# Editing a minibinder against a Streptomyces DUF6221 family protein

The target is a DUF6221 family protein from Streptomyces.

Target sequence: MTDVLVAFLKARLDEDEQAARAVGFERIETGEYMWNSKYLLLQGGAGGESKATAEFDGDLAVHIARHDPARTLREVEAKRRIIERHSSHSMGSCRTCERPHWGVQVCDHCERTAPCPDLRDLALPYSDHPEYEEALRS

Starting binder sequence: SRRERLRARFLRSIAEASRELREEYGVPPEEVARRARAGIALFDYASTLDPRRASASARPNDGELHFRFRRS

Structure prediction before any mutation:
């Protein structure tokens, strides 16, 4: 149950990390071009600063730059730390749940019925993945 | 898949523009390759953020490799 959801989350985070590391740059800045278009400036890769002279809609360029590889890697690390804290569970009673439960697996960190709400929330960004529904039910 | 076909088309346009940069503008081969890799990496990364991005092309422009990305 919790182990299935944790495995799902770890796999999705591994995929996110792999994509971010494969690109060969870490940060993206925007520069002005014309007609509501922007350049993207790629930084932190091998050989230092690189410039991709690319035309994007300005809003799209800003979105891509906001979600650069360095940010993605920080997000993955933060989520992994949260998952680790909530992955341990023991047989017990959930006293902090809206309806107290006995004889159930309880998250050792938050004392909610496992898989706990925090793990379930971490899965939401992956709700379009074909295995998402199954991961939440188990 | 459609994405793979669009990516392959982008790679072909990069190859054509890269050849022109080497032959017409005299850009060193290693620098041309570096610029090409940056464009490919940007295409791949942008595709992970917005799957609706459909196509891209590359052209030489004043000795630089210029990329254009379009939504589907």
């Amino acid at each position: 149950m919790t182990d299935v959801l944790v495995a799902f989350l770890k796999a999705r985070l591994d995929e996110d990390e792999q994509a971010a590391r494969a690109v060969g740059f870490e940060r993206i800045e925007t520069g002005e071009y014309m007609w509501n278009s922007k350049y993207l400036l790629l930084q932190g890769g091998a050989g230092g600063e690189s410039k991709a002279t690319a035309e994007f809609d300005g809003d799209l360029a800003v979105h891509i730059a906001r979600h650069d590889p360095a940010r993605t890697l920080r997000e993955v690390e933060a989520k992994r730390r949260i998952i680790e804290r909530h992955s341990s569970h023991s047989m017990g009673s959930c006293r902090t749940c809206e309806r107290p439960h006995w004889g159930v697996q309880v998250c050792d960190h938050c004392e909610r019925t496992a898989p706990c709400p925090d793990l379930r929330d971490l899965a939401l960004p992956y709700s379009d993945h074909p295995e998402y529904e199954e991961a939440l039910r188990s | 898949s459609r994405r793979e076909r669009l990516r392959a088309r982008f790679l072909r346009s990069i190859a054509e523009a890269s050849r022109e940069l080497r032959e017409e503008y005299g850009v060193p081969p290693e620098e041309v390759a570096r610029r090409a890799r940056a464009g490919i990496a940007l295409f791949d990364y942008a595709s992970t953020l917005d799957p609706r991005r459909a196509s891209a092309s590359a052209r030489p422009n004043d000795g630089e490799l210029h990329f254009r990305f379009r939504r589907s």

Everything said here about binding, structures and outcomes alike, comes from computational prediction rather than measurement.

## 1. A41L

The first candidate makes the edit A41L in the binder's second helix, and predicted affinity decreases relative to the template, the best design so far. The original alanine rests against target F25, whereas with leucine the binder cannot be placed reliably. A larger side chain may not fit beside that ring. The starting design remains the template.

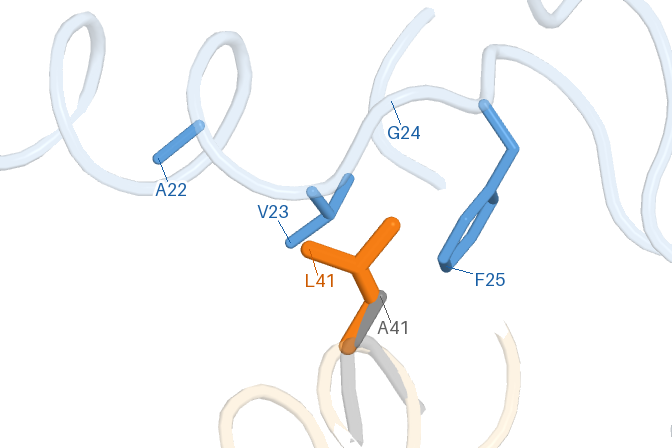
A41L laid onto the earlier design's pose near target V23 and F25, with the old side chain gray, the new one orange and target residues blue. Dashes in these pictures mark polar contacts in a single prediction; a bond that most other predictions lack is treated as absent in the text.

## 2. F69Y

F69Y, in the binder's second strand, leaves predicted binding about the same. Binder F69 touches target A54 and F56 and forms a backbone hydrogen bond with target E55. Tyrosine keeps the bond and the F56 contact, though it loses A54. The site appears to accept either ring, and the template keeps phenylalanine.

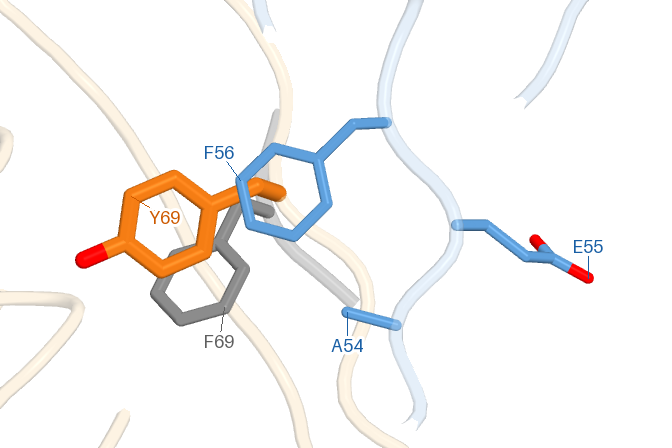
F69Y beside target A54, E55 and F56.

## 3. A41V

With A41V, predicted binding is weaker. Alanine's contact with target F25 gives way to an uncertain binding arrangement. Valine is smaller than leucine, but it branches close to the backbone and suits a helix less well than alanine, so crowding or helix strain could contribute.

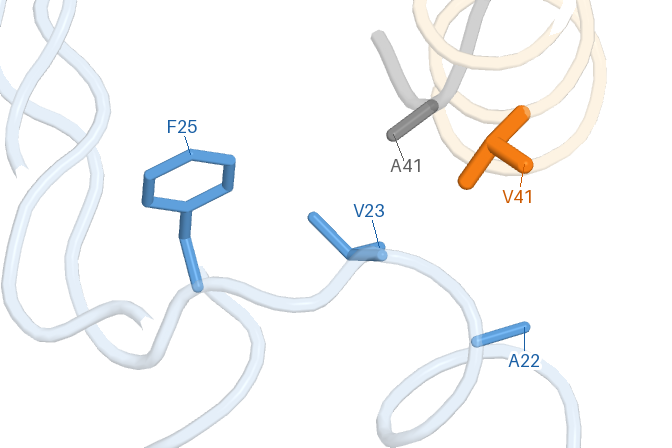
A41V near target A22, V23 and F25.

## 4. A41S

The A41S candidate comes out behind in the prediction. It too lacks a dependable pose. Serine is small and polar, so bulk alone is unlikely to explain all three substitutions. Together they suggest that the spot against target F25 suits a residue that is at once small, nonpolar and comfortable in a helix.

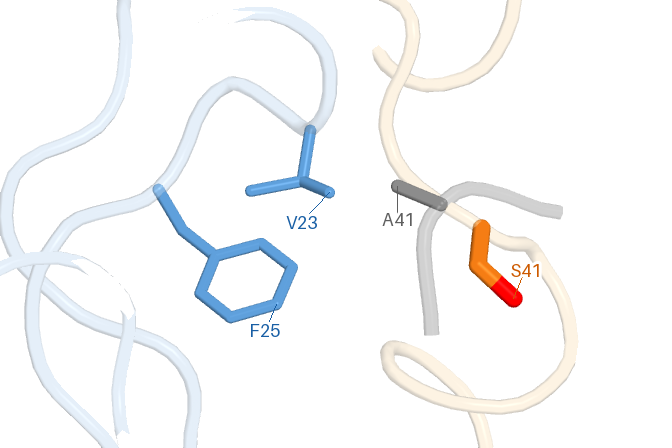
A41S laid onto the earlier design's pose, beside target V23 and F25.

## 5. L65E

Predicted affinity decreases with L65E, in the binder's second strand. The leucine only grazes target T53, yet glutamate leaves the binder's placement unresolved. So faint a contact does not explain the result. Leucine may support the binder's own fold, or a negative charge may be unwelcome here.

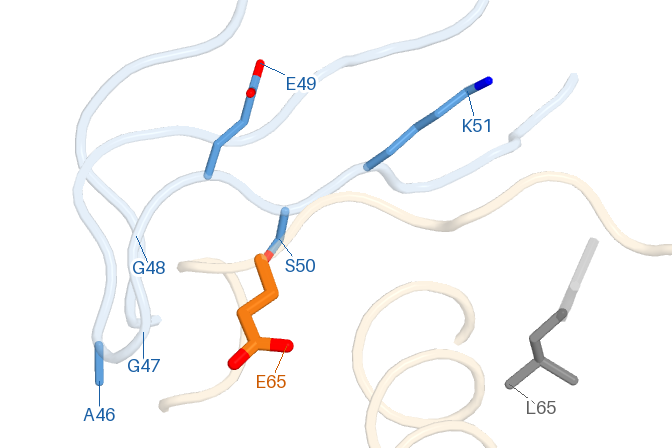
L65E laid onto the earlier design's pose, near target G48, E49, S50 and K51.

## 6. Y45W

Y45W, in the second helix, makes predicted binding much stronger, and this candidate becomes the template. Binder Y45 lies among target V23, F25, I28, H67, D68 and P69, with hydrogen bonds to T72 and the backbones of H67 and D68. Tryptophan keeps that packing except for I28, adds packing against target A20 and T72, and retains only the hydrogen bond to the H67 backbone.

The larger indole probably fills this pocket more completely, outweighing the lost polar bonds. Changes elsewhere may also contribute: binder H66 now meets target T53, and the backbones of binder F69 and R71 bond to target D57, although binder L42 loses target F56.

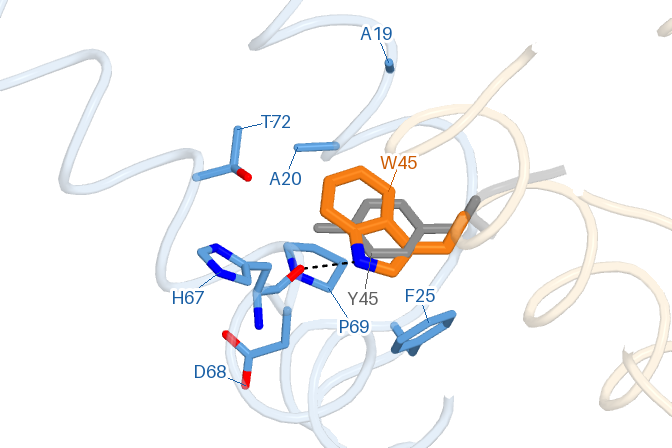
Y45W among target A20, F25, H67, D68, P69 and T72.

## 7. A38W

Adding A38W to the second helix of the new template sharply decreases predicted affinity. Binder A38 sits just within reach of target L42, S50, K51 and A52, and tryptophan presses against K51 and A52.

Neighboring contacts rearrange. Binder A41 gains target V23, and binder L42 trades target L40 for F56, while binder W45 and H66 lose their packing against target H67 and T53, respectively. The bulky ring seems to shift the helix out of its preferred seat.

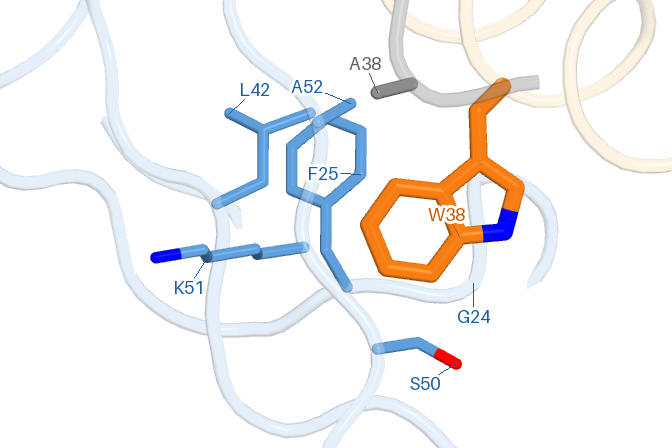
A38W near target F25, L42, S50, K51 and A52.

## 8. A46K

The A46K candidate falls far behind in the prediction. Binder A46, in the second helix, sits against target I64, and the lysine version yields no trustworthy pose. A long, charged side chain is plausibly a poor match for a close, nonpolar contact, where it would need both room and access to water.

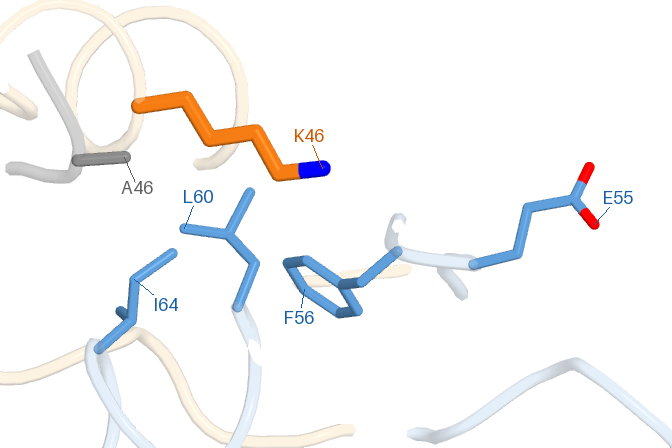
A46K laid onto the earlier design's pose, near target F56, L60 and I64.

## 9. T48M

Predicted binding weakens with T48M, late in the second helix. Threonine only brushes target A19, while methionine packs against it, so the contacts do not explain the loss. Ordering a flexible side chain may cost more than this small patch returns. A fuller contact need not mean a better design.

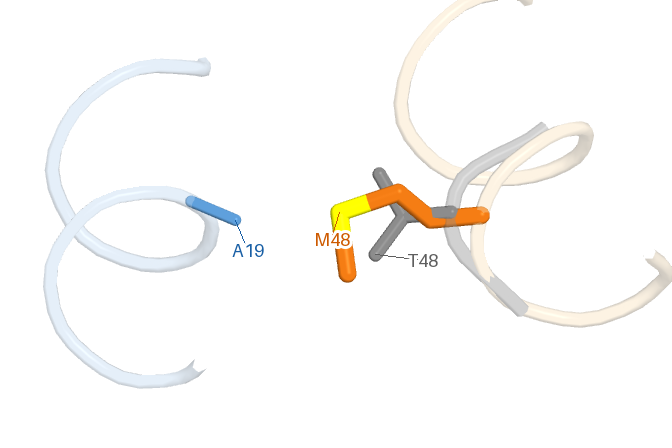
T48M beside target A19.

## 10. F69R

F69R produces a large decrease in predicted affinity. In the template, binder F69 covers target A54 and F56 while its backbone pairs with target E55 and D57. With arginine, the complex has no well-defined arrangement. Despite the acidic neighbors, this side chain faces a nonpolar surface, which probably accommodates a charge poorly.

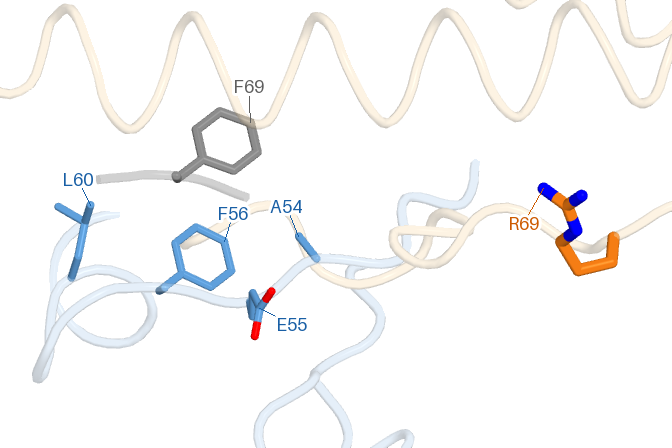
F69R laid onto the earlier design's pose, near target A54, E55, F56 and L60.

## 11. F67W

With F67W in the second strand, predicted binding is much weaker. Binder F67 lies over target A52 and A54, and its backbone pairs with target T53 and E55. The tryptophan candidate cannot be positioned with confidence. Strand pairing holds the two backbones close together, which may leave too little space for the larger ring.

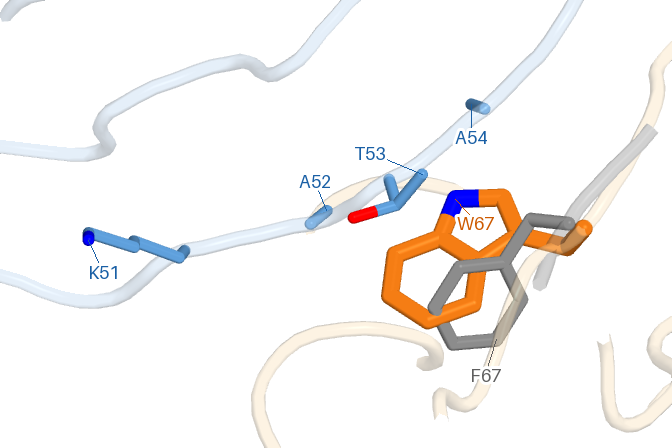
F67W laid onto the earlier design's pose, beside target K51, A52, T53 and A54.

## 12. F69M

The prediction puts F69M behind the template. Methionine preserves the contact with target F56 and the backbone bond to E55, but loses target A54 and the backbone bond to D57. Binder R68 also stops packing against target E55.

Tyrosine loses A54 on the earlier template without a penalty, so that contact alone is an unlikely explanation. A rigid aromatic ring may steady the strand better than a flexible chain.

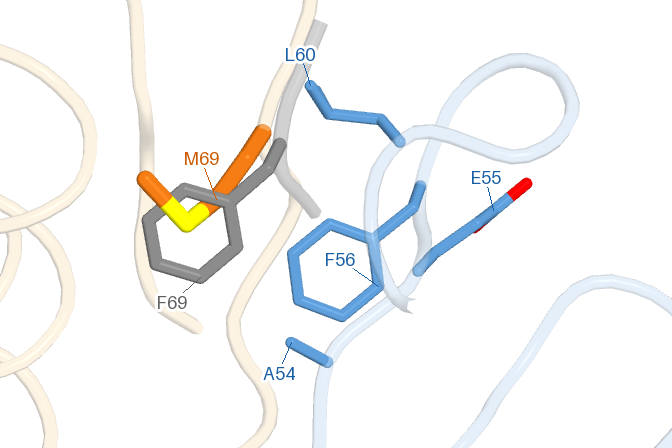
F69M near target A54, E55, F56 and L60.

## 13. R71K

Predicted affinity is essentially unchanged by R71K, at the end of the second strand. Both arginine and lysine make a backbone hydrogen bond to target D57. The swap preserves this bond and the positive charge, which probably explains the tolerance. The template keeps arginine.

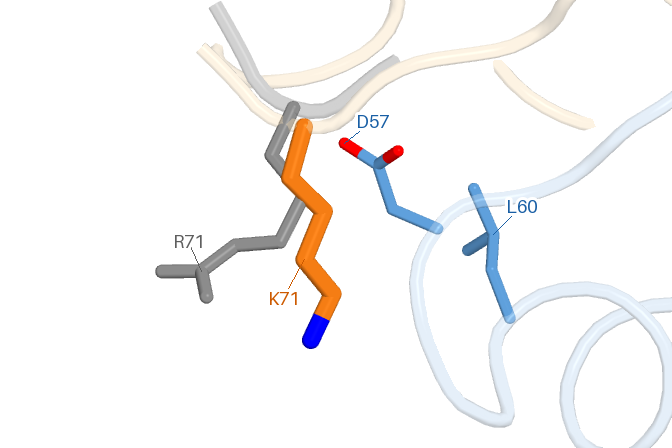
R71K near target D57 and L60.

## 14. R52Q

The R52Q candidate comes out level with the template in the prediction. This binder loop position has no lasting contact with the target as either arginine or glutamine, so its charge appears to matter little. The edit is not carried forward.

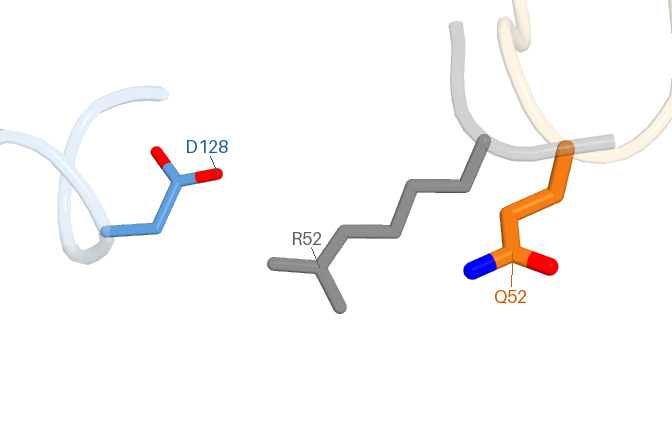
R52Q shown with target D128.

## 15. F67V

F67V decreases predicted affinity. Valine maintains backbone pairing with target T53 and E55 but no longer covers target A52 and A54. Binder N61 and L65 gain backbone hydrogen bonds to target Y33 and T53, respectively, and binder E64 gains a salt bridge to target K51. Farther along, binder F69 and R71 lose their bonds to target D57.

Valine suits strands but seems too short here. Given the tryptophan result, phenylalanine looks well matched to the available space.

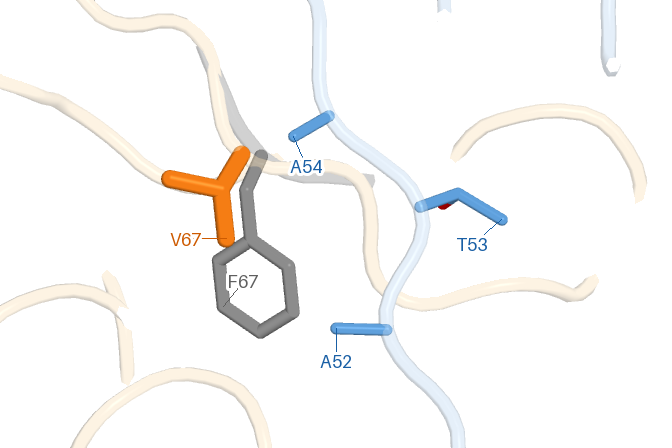
F67V beside target A52, T53 and A54.

## 16. R35S

Predicted affinity increases with R35S, in the second helix, and the template now carries both Y45W and R35S. Neither arginine nor serine makes a persistent target contact here. Elsewhere, binder E64 gains a salt bridge with target K51, and binder H66 gains packing against target Y33.

The effect therefore seems indirect, perhaps through the binder's shape or charge distribution. The contacts do not settle the cause, and the same salt bridge appears with F67V without a net benefit.

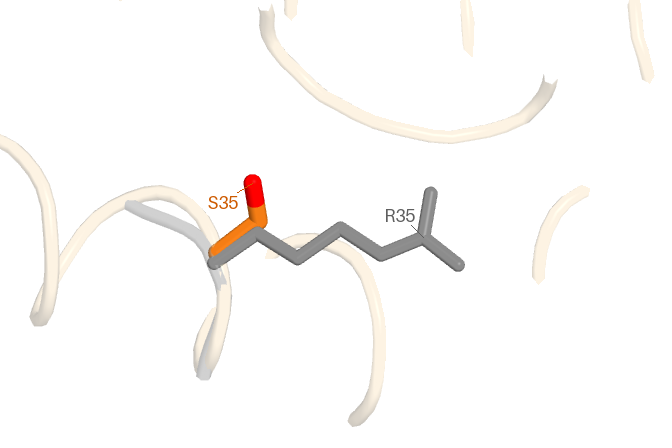
R35S, with no target residue close enough to be drawn.

## 17. A38W

A38W, now made on the template containing S35, leaves predicted binding far weaker. Alanine's glancing contacts are replaced by packing against target F25, L42 and K51, while binder A41 and L42 gain target V23 and F56, respectively. However, binder W45 loses its packing against target H67, binder R59 its salt bridge to target E55, and binder E64 its hydrogen bond to target T53.

Both A38W candidates disturb binder W45, supporting the inference that bulk here displaces more valuable contacts.

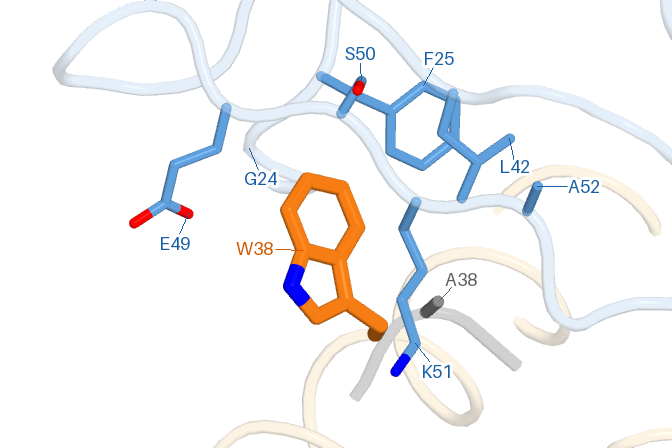
A38W among target F25, L42, E49, S50, K51 and A52.

## 18. L49V

L49V, in the second helix, has little effect on predicted binding. Leucine reaches target I64 and H67, while the shorter valine touches only H67. The I64 contact from this position appears dispensable, but shortening the side chain brings no advantage, so the template keeps leucine.

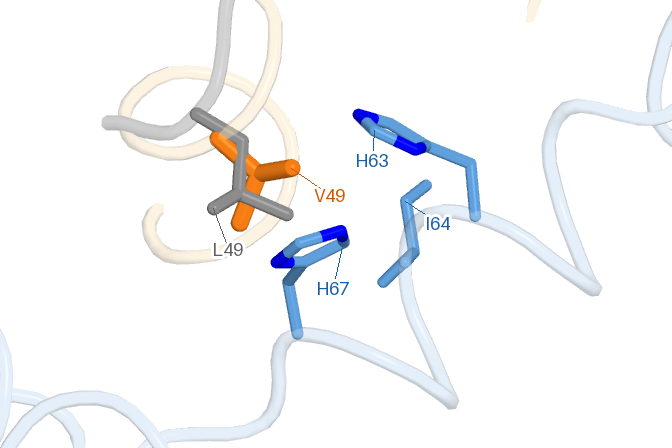
L49V near target H63, I64 and H67.

## The final design and what the target wants

The best design carries Y45W and R35S. It comes out far ahead of the starting binder in the prediction, and its interface is modelled with confidence.

Final binder sequence: SRRERLRARFLRSIAEASRELREEYGVPPEEVARSARAGIALFDWASTLDPRRASASARPNDGELHFRFRRS

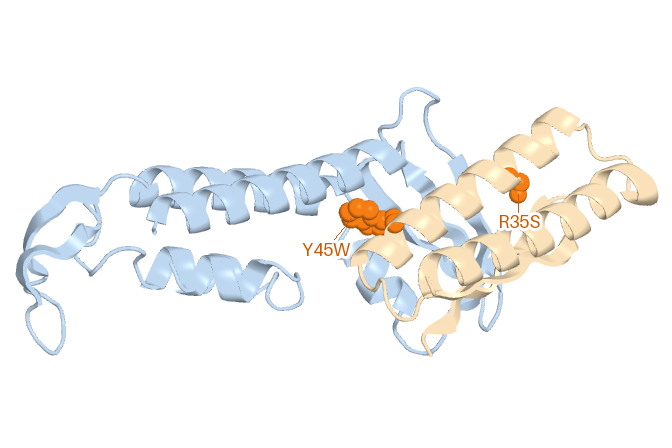
The whole final complex, with the target pale blue, the binder pale orange and the side chains from R35S and Y45W as orange spheres.

The predictions favor a binder that holds this target with a helix and a paired strand. On the helix, they favor tryptophan at position 45, in the pocket formed by target A20, V23, F25, H67, D68, P69 and T72. Around it, alanine is preferred over the alternatives tried at binder position 38, at 41 against target F25, and at 46 against target I64. Binder L42 adds nonpolar contact with target L40 and L42, and binder position 49 accepts leucine or valine.

On the strand, the predictions favor backbone pairing with target T53, E55 and D57. Binder position 67 suits phenylalanine over target A52 and A54, and position 69 suits an aromatic ring against target F56. Salt bridges link binder R59 to target E55, binder E64 to target K51, and binder R68 to target E55 and D57, although no edit tests them directly. Away from the contact surface, serine is favored over arginine at binder position 35.

The binder changes to avoid, according to these predictions, are tryptophan at 38 or 67, larger or polar residues at 41, valine at 67, methionine at 48 or 69, and the charges introduced by A46K, L65E and F69R.